# Shaping a minibinder for PTS fructose transporter subunit IIB

How can a small helical protein grip a surface that mixes greasy side chains with polar groups reluctant to give up their water? This site on PTS fructose transporter subunit IIB, from Bacillota, poses that problem. One loop, carrying Met11, Gly12 and Ile13, leads into a helix bearing Ala14, His15, His17 and Met18, while another offers Gly41, Ile42 and Tyr46.

Target sequence: MMIVAVTGCMMGIAHSHMAAAALKKIAEGRGFQIAVEVQGGIGISYELKPEDIEKADLVIIASDIKIKKEDRFAGKPVCKVKVAEAVKQPGRVLDKGLELLNKWRKDK

The starting 76-residue binder: SKRERRFIRRIAYAIHRGFKALDERGATPRLIRALIRLADELIFLVEREIRKKDTRRLRALRQEAKDFKAYVEALQ

In silico complex, binder last:
Amino acid sequence: MMIVAVTGCMMGIAHSHMAAAALKKIAEGRGFQIAVEVQGGIGISYELKPEDIEKADLVIIASDIKIKKEDRFAGKPVCKVKVAEAVKQPGRVLDKGLELLNKWRKDK
Amino acid sequence: SKRERRFIRRIAYAIHRGFKALDERGATPRLIRALIRLADELIFLVEREIRKKDTRRLRALRQEAKDFKAYVEALQ
């Protein structure tokens, strides 16, 4: 399974990096592949590769701001949460995303 | 202002490099200690800038630096 994620907050420094680290740790700990992009006041860091987006089964957007380039995820199941939720409860965020993915696959 | 934006960018970049170091080298005791010292220096610099001109963005930056420190401390 391949997951792509974007974290974002107004300053785009500590909080979005913390969310990215938390999501990466929990997803890898469950045996998933994950790539995480960080958006914020200094721009986009670790920008997702088009190849990884294409392969992605699930998109997680953990952001307090409207992220840039959201149209890249058209046609994918997208789970939206706040940055704080990804920092404090990354396991619950991943569970929400997987549940959303399961429903999305059944409706096809 | 241009000066404030440059200052914020410098602090933000330092925090970003701290996270990158953790990703690349792991959370070793030596790196954790170094990052706590860095965080304290960054907080000091931001508080000094706030004393010159107190702005919402500088207060937010101070909180970012404090949260970075707390994050690193929790890795000990």

The binder faces the site with helices 1 and 3. All structures and binding changes here come from computation, with nothing measured at the bench. Each design makes substitutions in the binder and is compared with the parent sequence, the best design so far.

## F19H

F19H makes predicted affinity fall sharply. The binder's Phe19, on helix 1, rests against the target's Ala14, His17 and Met18, whereas the histidine design has no reliable placement. A smaller, more polar ring probably suits this patch poorly, and Phe19 stays.

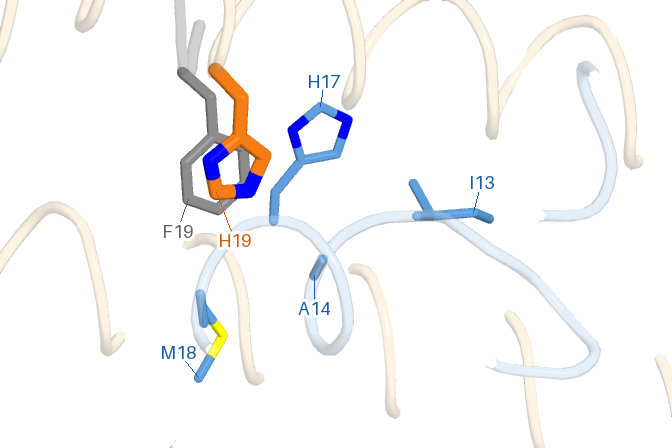
F19H beside target Ala14, His17 and Met18, with the old side chain gray, the new one orange and target residues blue. Only one of the repeated predictions is pictured each time, with dashes for its possible hydrogen bonds; a bond that most other predictions lack is treated as absent in the text.

## E64D

Predicted affinity rises with E64D. On helix 3, Glu64 touches the target's Met11 and hydrogen-bonds to the Ala14 and His15 backbone and the His15 side chain. Asp64 instead lies against Gly12 and Ala14, bonding to the backbone of Ile13 and Ala14. Backbone NH groups at the start of a helix welcome a carboxylate, and the shorter side chain may position it better. Asp64 enters the parent sequence.

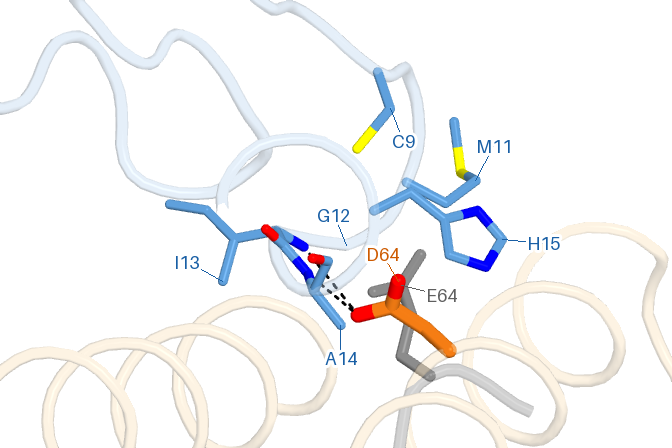
E64D with target residues Met11 through His15.

## R9L

R9L is predicted to be neutral. Arg9, on helix 1, grazes the target's Gly41 and Ile42, and leucine settles against Ile42. That nonpolar contact brings no evident gain, so Arg9 is kept.

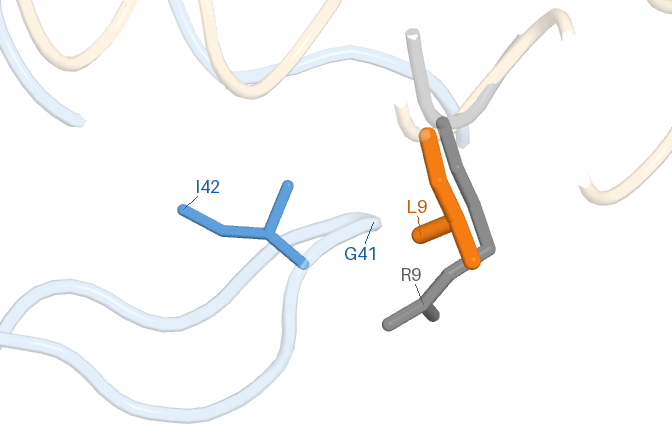
R9L near target Gly41 and Ile42.

## H16V

With H16V, predicted affinity falls. His16, on helix 1, hydrogen-bonds to the target's His17 and touches Ile42. Valine still meets His17, but its side chain cannot hydrogen-bond and no longer reaches Ile42. Either loss could matter, and His16 remains.

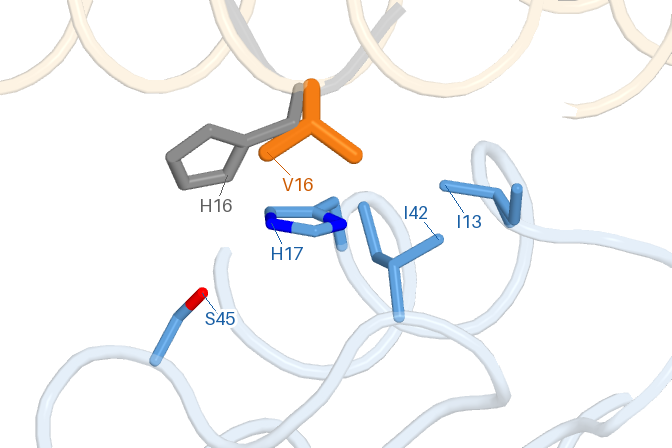
H16V among target Ile13, His17, Ile42 and Ser45.

## F19Q

F19Q is predicted to be strongly deleterious, leaving the binding arrangement uncertain. Glutamine's flexible, polar side chain seems a poor replacement for a hydrophobic ring over the target's Ala14, His17 and Met18. The parent sequence keeps Phe19.

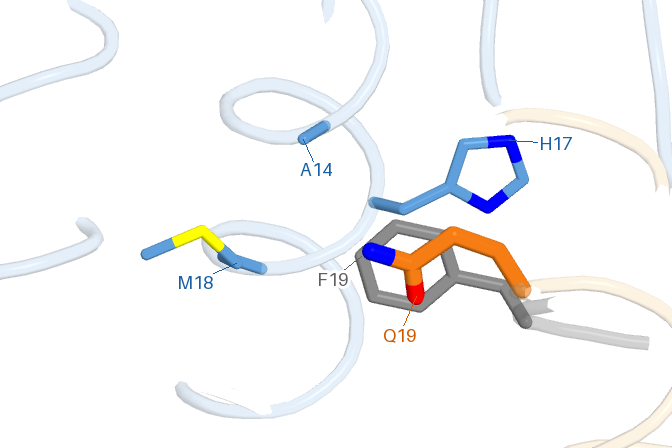
F19Q facing target Ala14, His17 and Met18.

## D64H

D64H lowers predicted affinity. Histidine touches the target's Met11 and His15 but gives up aspartate's hydrogen bonds to the Ile13 and Ala14 backbone. The new packing apparently cannot repay that loss, so Asp64 stays.

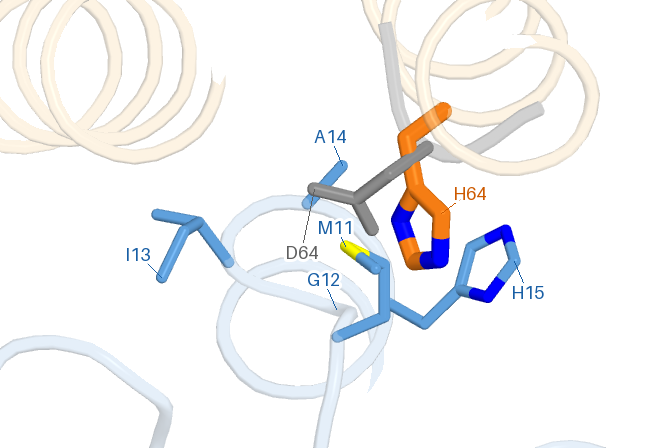
D64H alongside target Met11 through His15.

## D64E and Y71V

Together, D64E and Y71V cause a steep fall in predicted affinity and are discarded. No dependable complex emerges. Glu64 alone is less favorable than aspartate, yet the starting design docks with it. This suggests an added cost from shortening Tyr71, on helix 3, whose ring lies against the target's Met18.

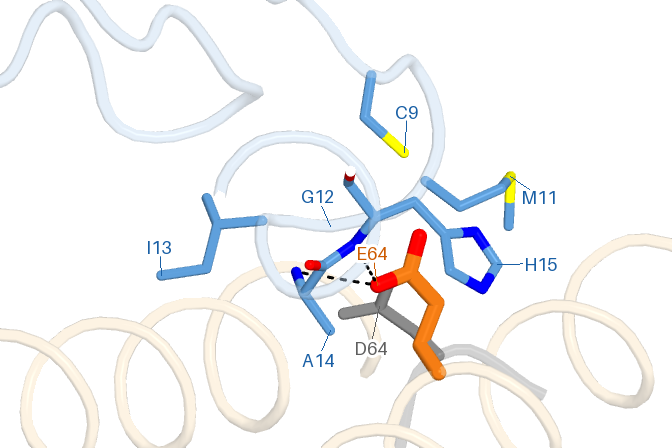
D64E with target Cys9 and Met11 through His15.

## D64E and D67K

The pairing of D64E and D67K is predicted to be highly deleterious. Glu64 shifts its backbone hydrogen bonds back to the target's Ala14 and His15. Further along helix 3, Asp67 hydrogen-bonds to His15, while lysine merely brushes Ala14, His15 and Met18. Losing that bond plausibly compounds the cost of glutamate, though D67K is not tested alone. Both aspartates remain.

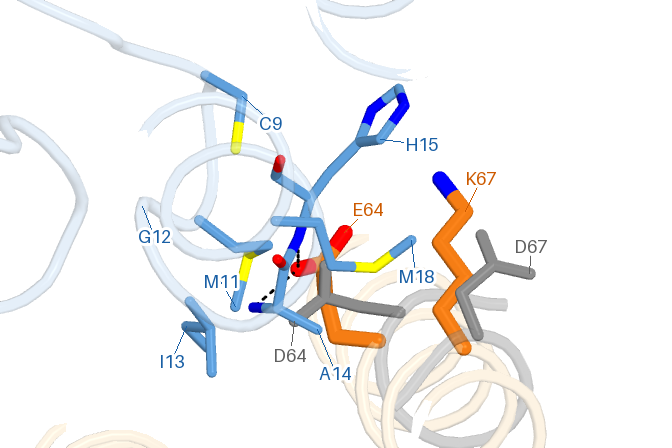
D64E and D67K near target Met11 through His15 and Met18.

## F19K

Predicted affinity drops heavily with F19K, and the binder finds no convincing position. Lysine would bring a charge to the target's Ala14, His17 and Met18, where Phe19 supplies a nonpolar face. All three polar replacements thus point to a need for hydrophobic packing, and Phe19 is retained.

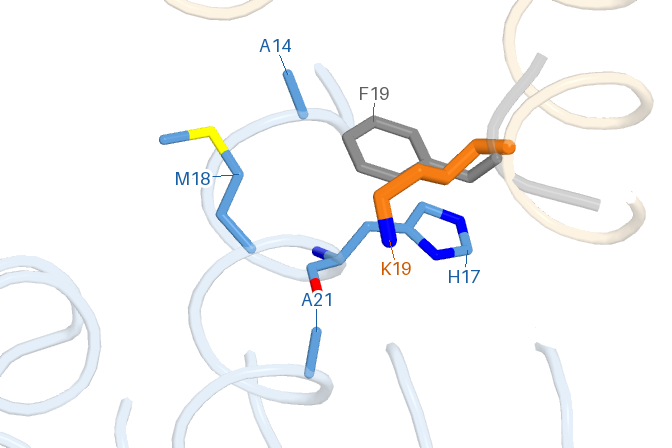
F19K, laid onto the earlier design's pose, beside target Ala14, His17, Met18 and Ala21.

## D64F

D64F brings a large fall in predicted affinity, with no trustworthy docking. Phenylalanine cannot accept the hydrogen bonds that Asp64 takes from the target's Ile13 and Ala14 backbone, and its bulk may crowd the loop. Asp64 stays.

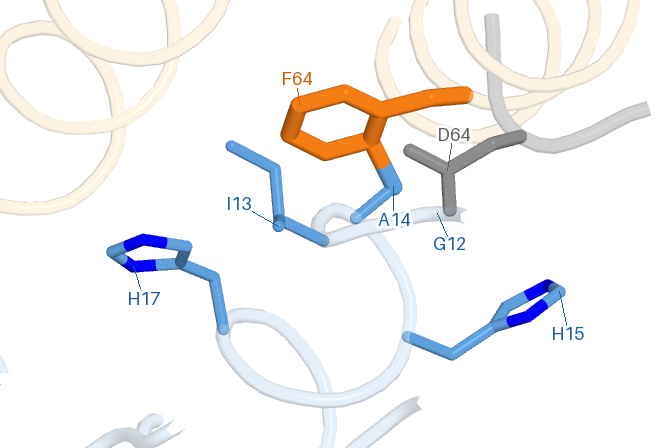
D64F with target Gly12 through His15 and His17.

## A12L

Predicted affinity rises sharply with A12L. The binder's Ala12, on helix 1, only skims the target's Ile13 and Ile42, while leucine packs against Gly12, Ile13 and Gly41. Glycines have no side chain, so leucine probably fills room left open between the two loops. Leu12 joins the parent sequence.

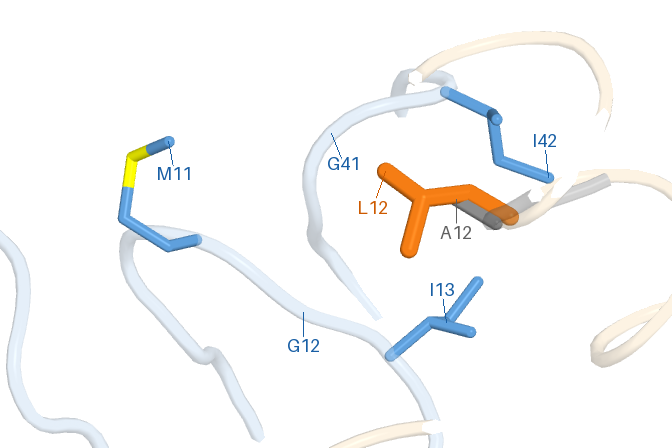
A12L amid target Met11, Gly12, Ile13, Gly41 and Ile42.

## Y13R and K20Q

Y13R with K20Q, both on helix 1, is predicted to be beneficial. Arg13 touches the target's Ile42 as tyrosine does, and Gln20, like lysine, scarcely reaches Tyr46. The binder's Ile15 also loses contact with the target's Ala14. These contacts do not explain the gain, and neither substitution can be credited alone. Both are carried forward.

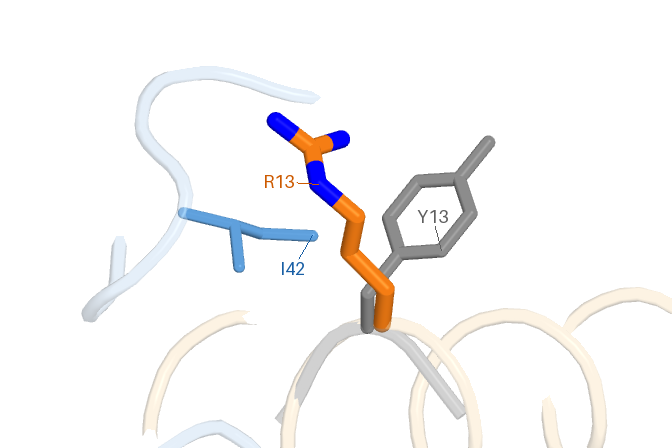
Y13R next to target Ile42.

## L12Q and K66R

Combining L12Q and K66R makes predicted affinity plunge, and neither is kept. In the current parent sequence, Leu12 meets the target's Gly12, Gly41 and Ile42, whereas glutamine meets only Ile13. Position 66, on helix 3, makes no consistent contact in either form. The binder's Asp23 gains a hydrogen bond to the target's Tyr46 as His16 loses touch with it. Lost nonpolar packing at position 12 is the likelier cause, although this design does not isolate it.

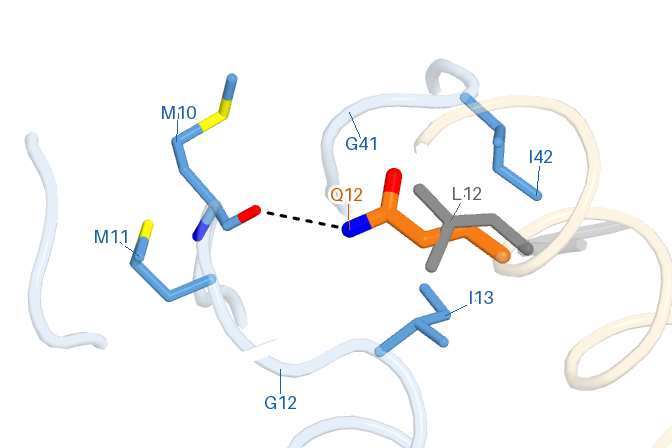
L12Q among target Met10 through Ile13, Gly41 and Ile42.

## D67Y

D67Y is predicted to be severely deleterious, and the complex becomes uncertain. A bulky aromatic replaces the small carboxylate that hydrogen-bonds to the target's His15. As the lysine design also suggests, His15 seems to favor a compact acceptor, so Asp67 is kept.

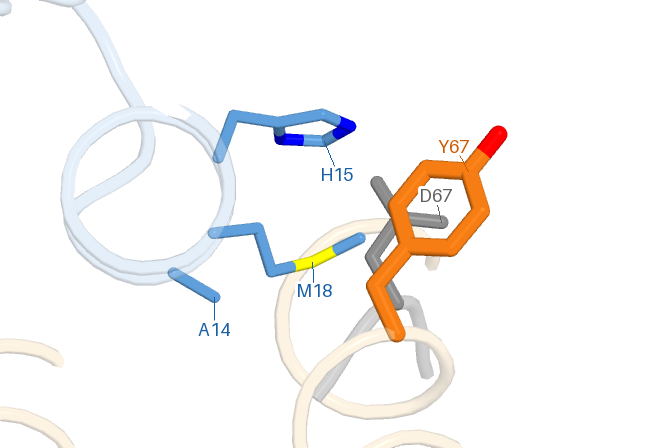
D67Y near target Ala14, His15 and Met18.

## D64P

With D64P, predicted affinity falls steeply. Proline only glances off the target's Met11, Gly12 and Ala14, loses aspartate's backbone hydrogen bonds and may distort helix 3. The binder's Ile8 and Leu61 pick up contact with Met11 while Leu12 leaves the target's Gly12, suggesting a shifted fit. Asp64 remains.

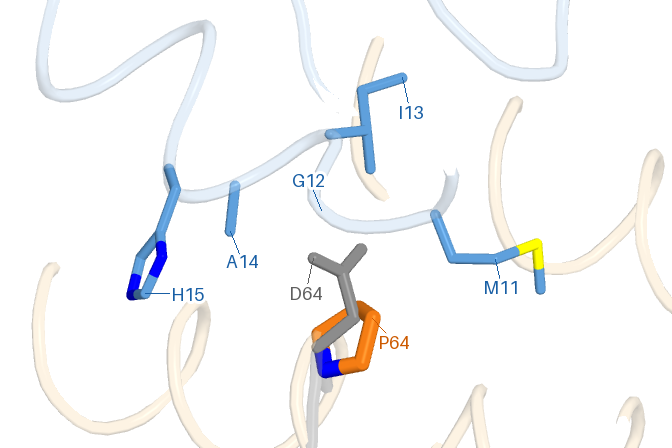
D64P beside target Met11 through His15.

## D23F

A large loss of predicted affinity follows D23F, with no credible binding mode. Asp23, on helix 1, has only marginal contact with the target's Lys24, too little to explain the result. Removing a negative charge near that lysine could contribute. Asp23 is retained.

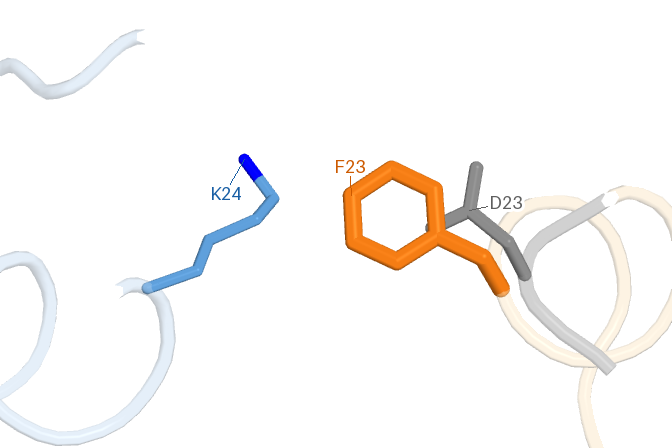
D23F close to target Lys24.

## L12F

L12F is predicted to be deleterious. Phenylalanine preserves leucine's contacts with the target's Gly12, Gly41 and Ile42 and adds Ile13, so touching more of the target is no guarantee of improvement. The rigid ring may fit between the loops less comfortably, and Leu12 stays.

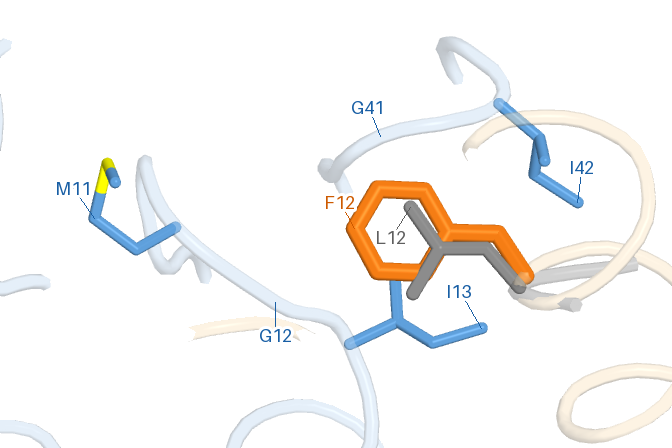
L12F amid target Met11, Gly12, Ile13, Gly41 and Ile42.

## Y71R

Predicted affinity falls markedly with Y71R, and the binder's placement is unresolved. Methionine sits well against aromatic rings, and arginine, like valine earlier, lacks the ring that Tyr71 offers the target's Met18. The parent sequence keeps tyrosine.

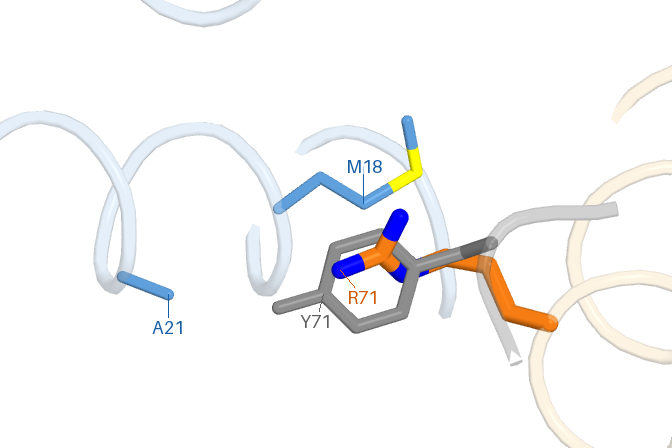
Y71R by target Met18 and Ala21.

## R57E

R57E reduces predicted affinity. Both arginine and glutamate at this helix 3 position lie against the target's Met11, so the contacts leave the difference unexplained. The charge reversal may matter, and Arg57 remains.

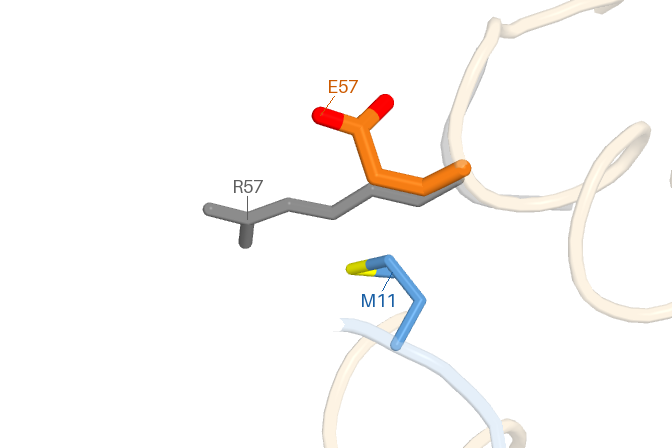
R57E beside target Met11.

## The resulting design

The best design combines E64D, A12L, Y13R and K20Q. Its predicted affinity is far above that of the starting design, and its interface is modelled with confidence.

Final sequence: SKRERRFIRRILRAIHRGFQALDERGATPRLIRALIRLADELIFLVEREIRKKDTRRLRALRQDAKDFKAYVEALQ

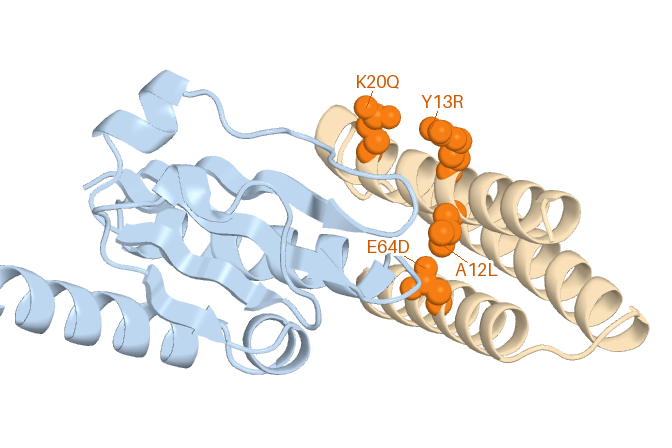
The final complex, with the target pale blue, the binder pale orange and side chains that differ from the start as orange spheres.

## What this target wants from a binder

On helix 1, the predictions favor a medium-sized aliphatic residue, Leu12, against the target's Gly12, Gly41 and Ile42, and a hydrophobic ring, Phe19, over Ala14, His17 and Met18. Between them, His16 supplies both packing and a hydrogen bond to the target's His17. The binder's Arg13 and Gln20 are favored as a pair, and Asp23 is worth keeping despite its slight contact.

On helix 3, they favor short carboxylates: Asp64 for the target's Ile13 and Ala14 backbone, and Asp67 for His15. The binder's Tyr71 covers the target's Met18 with an aromatic ring, and Arg57 is preferred to glutamate beside Met11.

The predictions argue against polar or charged residues at binder position 19, against alanine, phenylalanine and probably glutamine at 12, and against losing the ring at 16 or 71. Above all, they discourage trading the hydrogen bonds of Asp64 and Asp67 for bulk.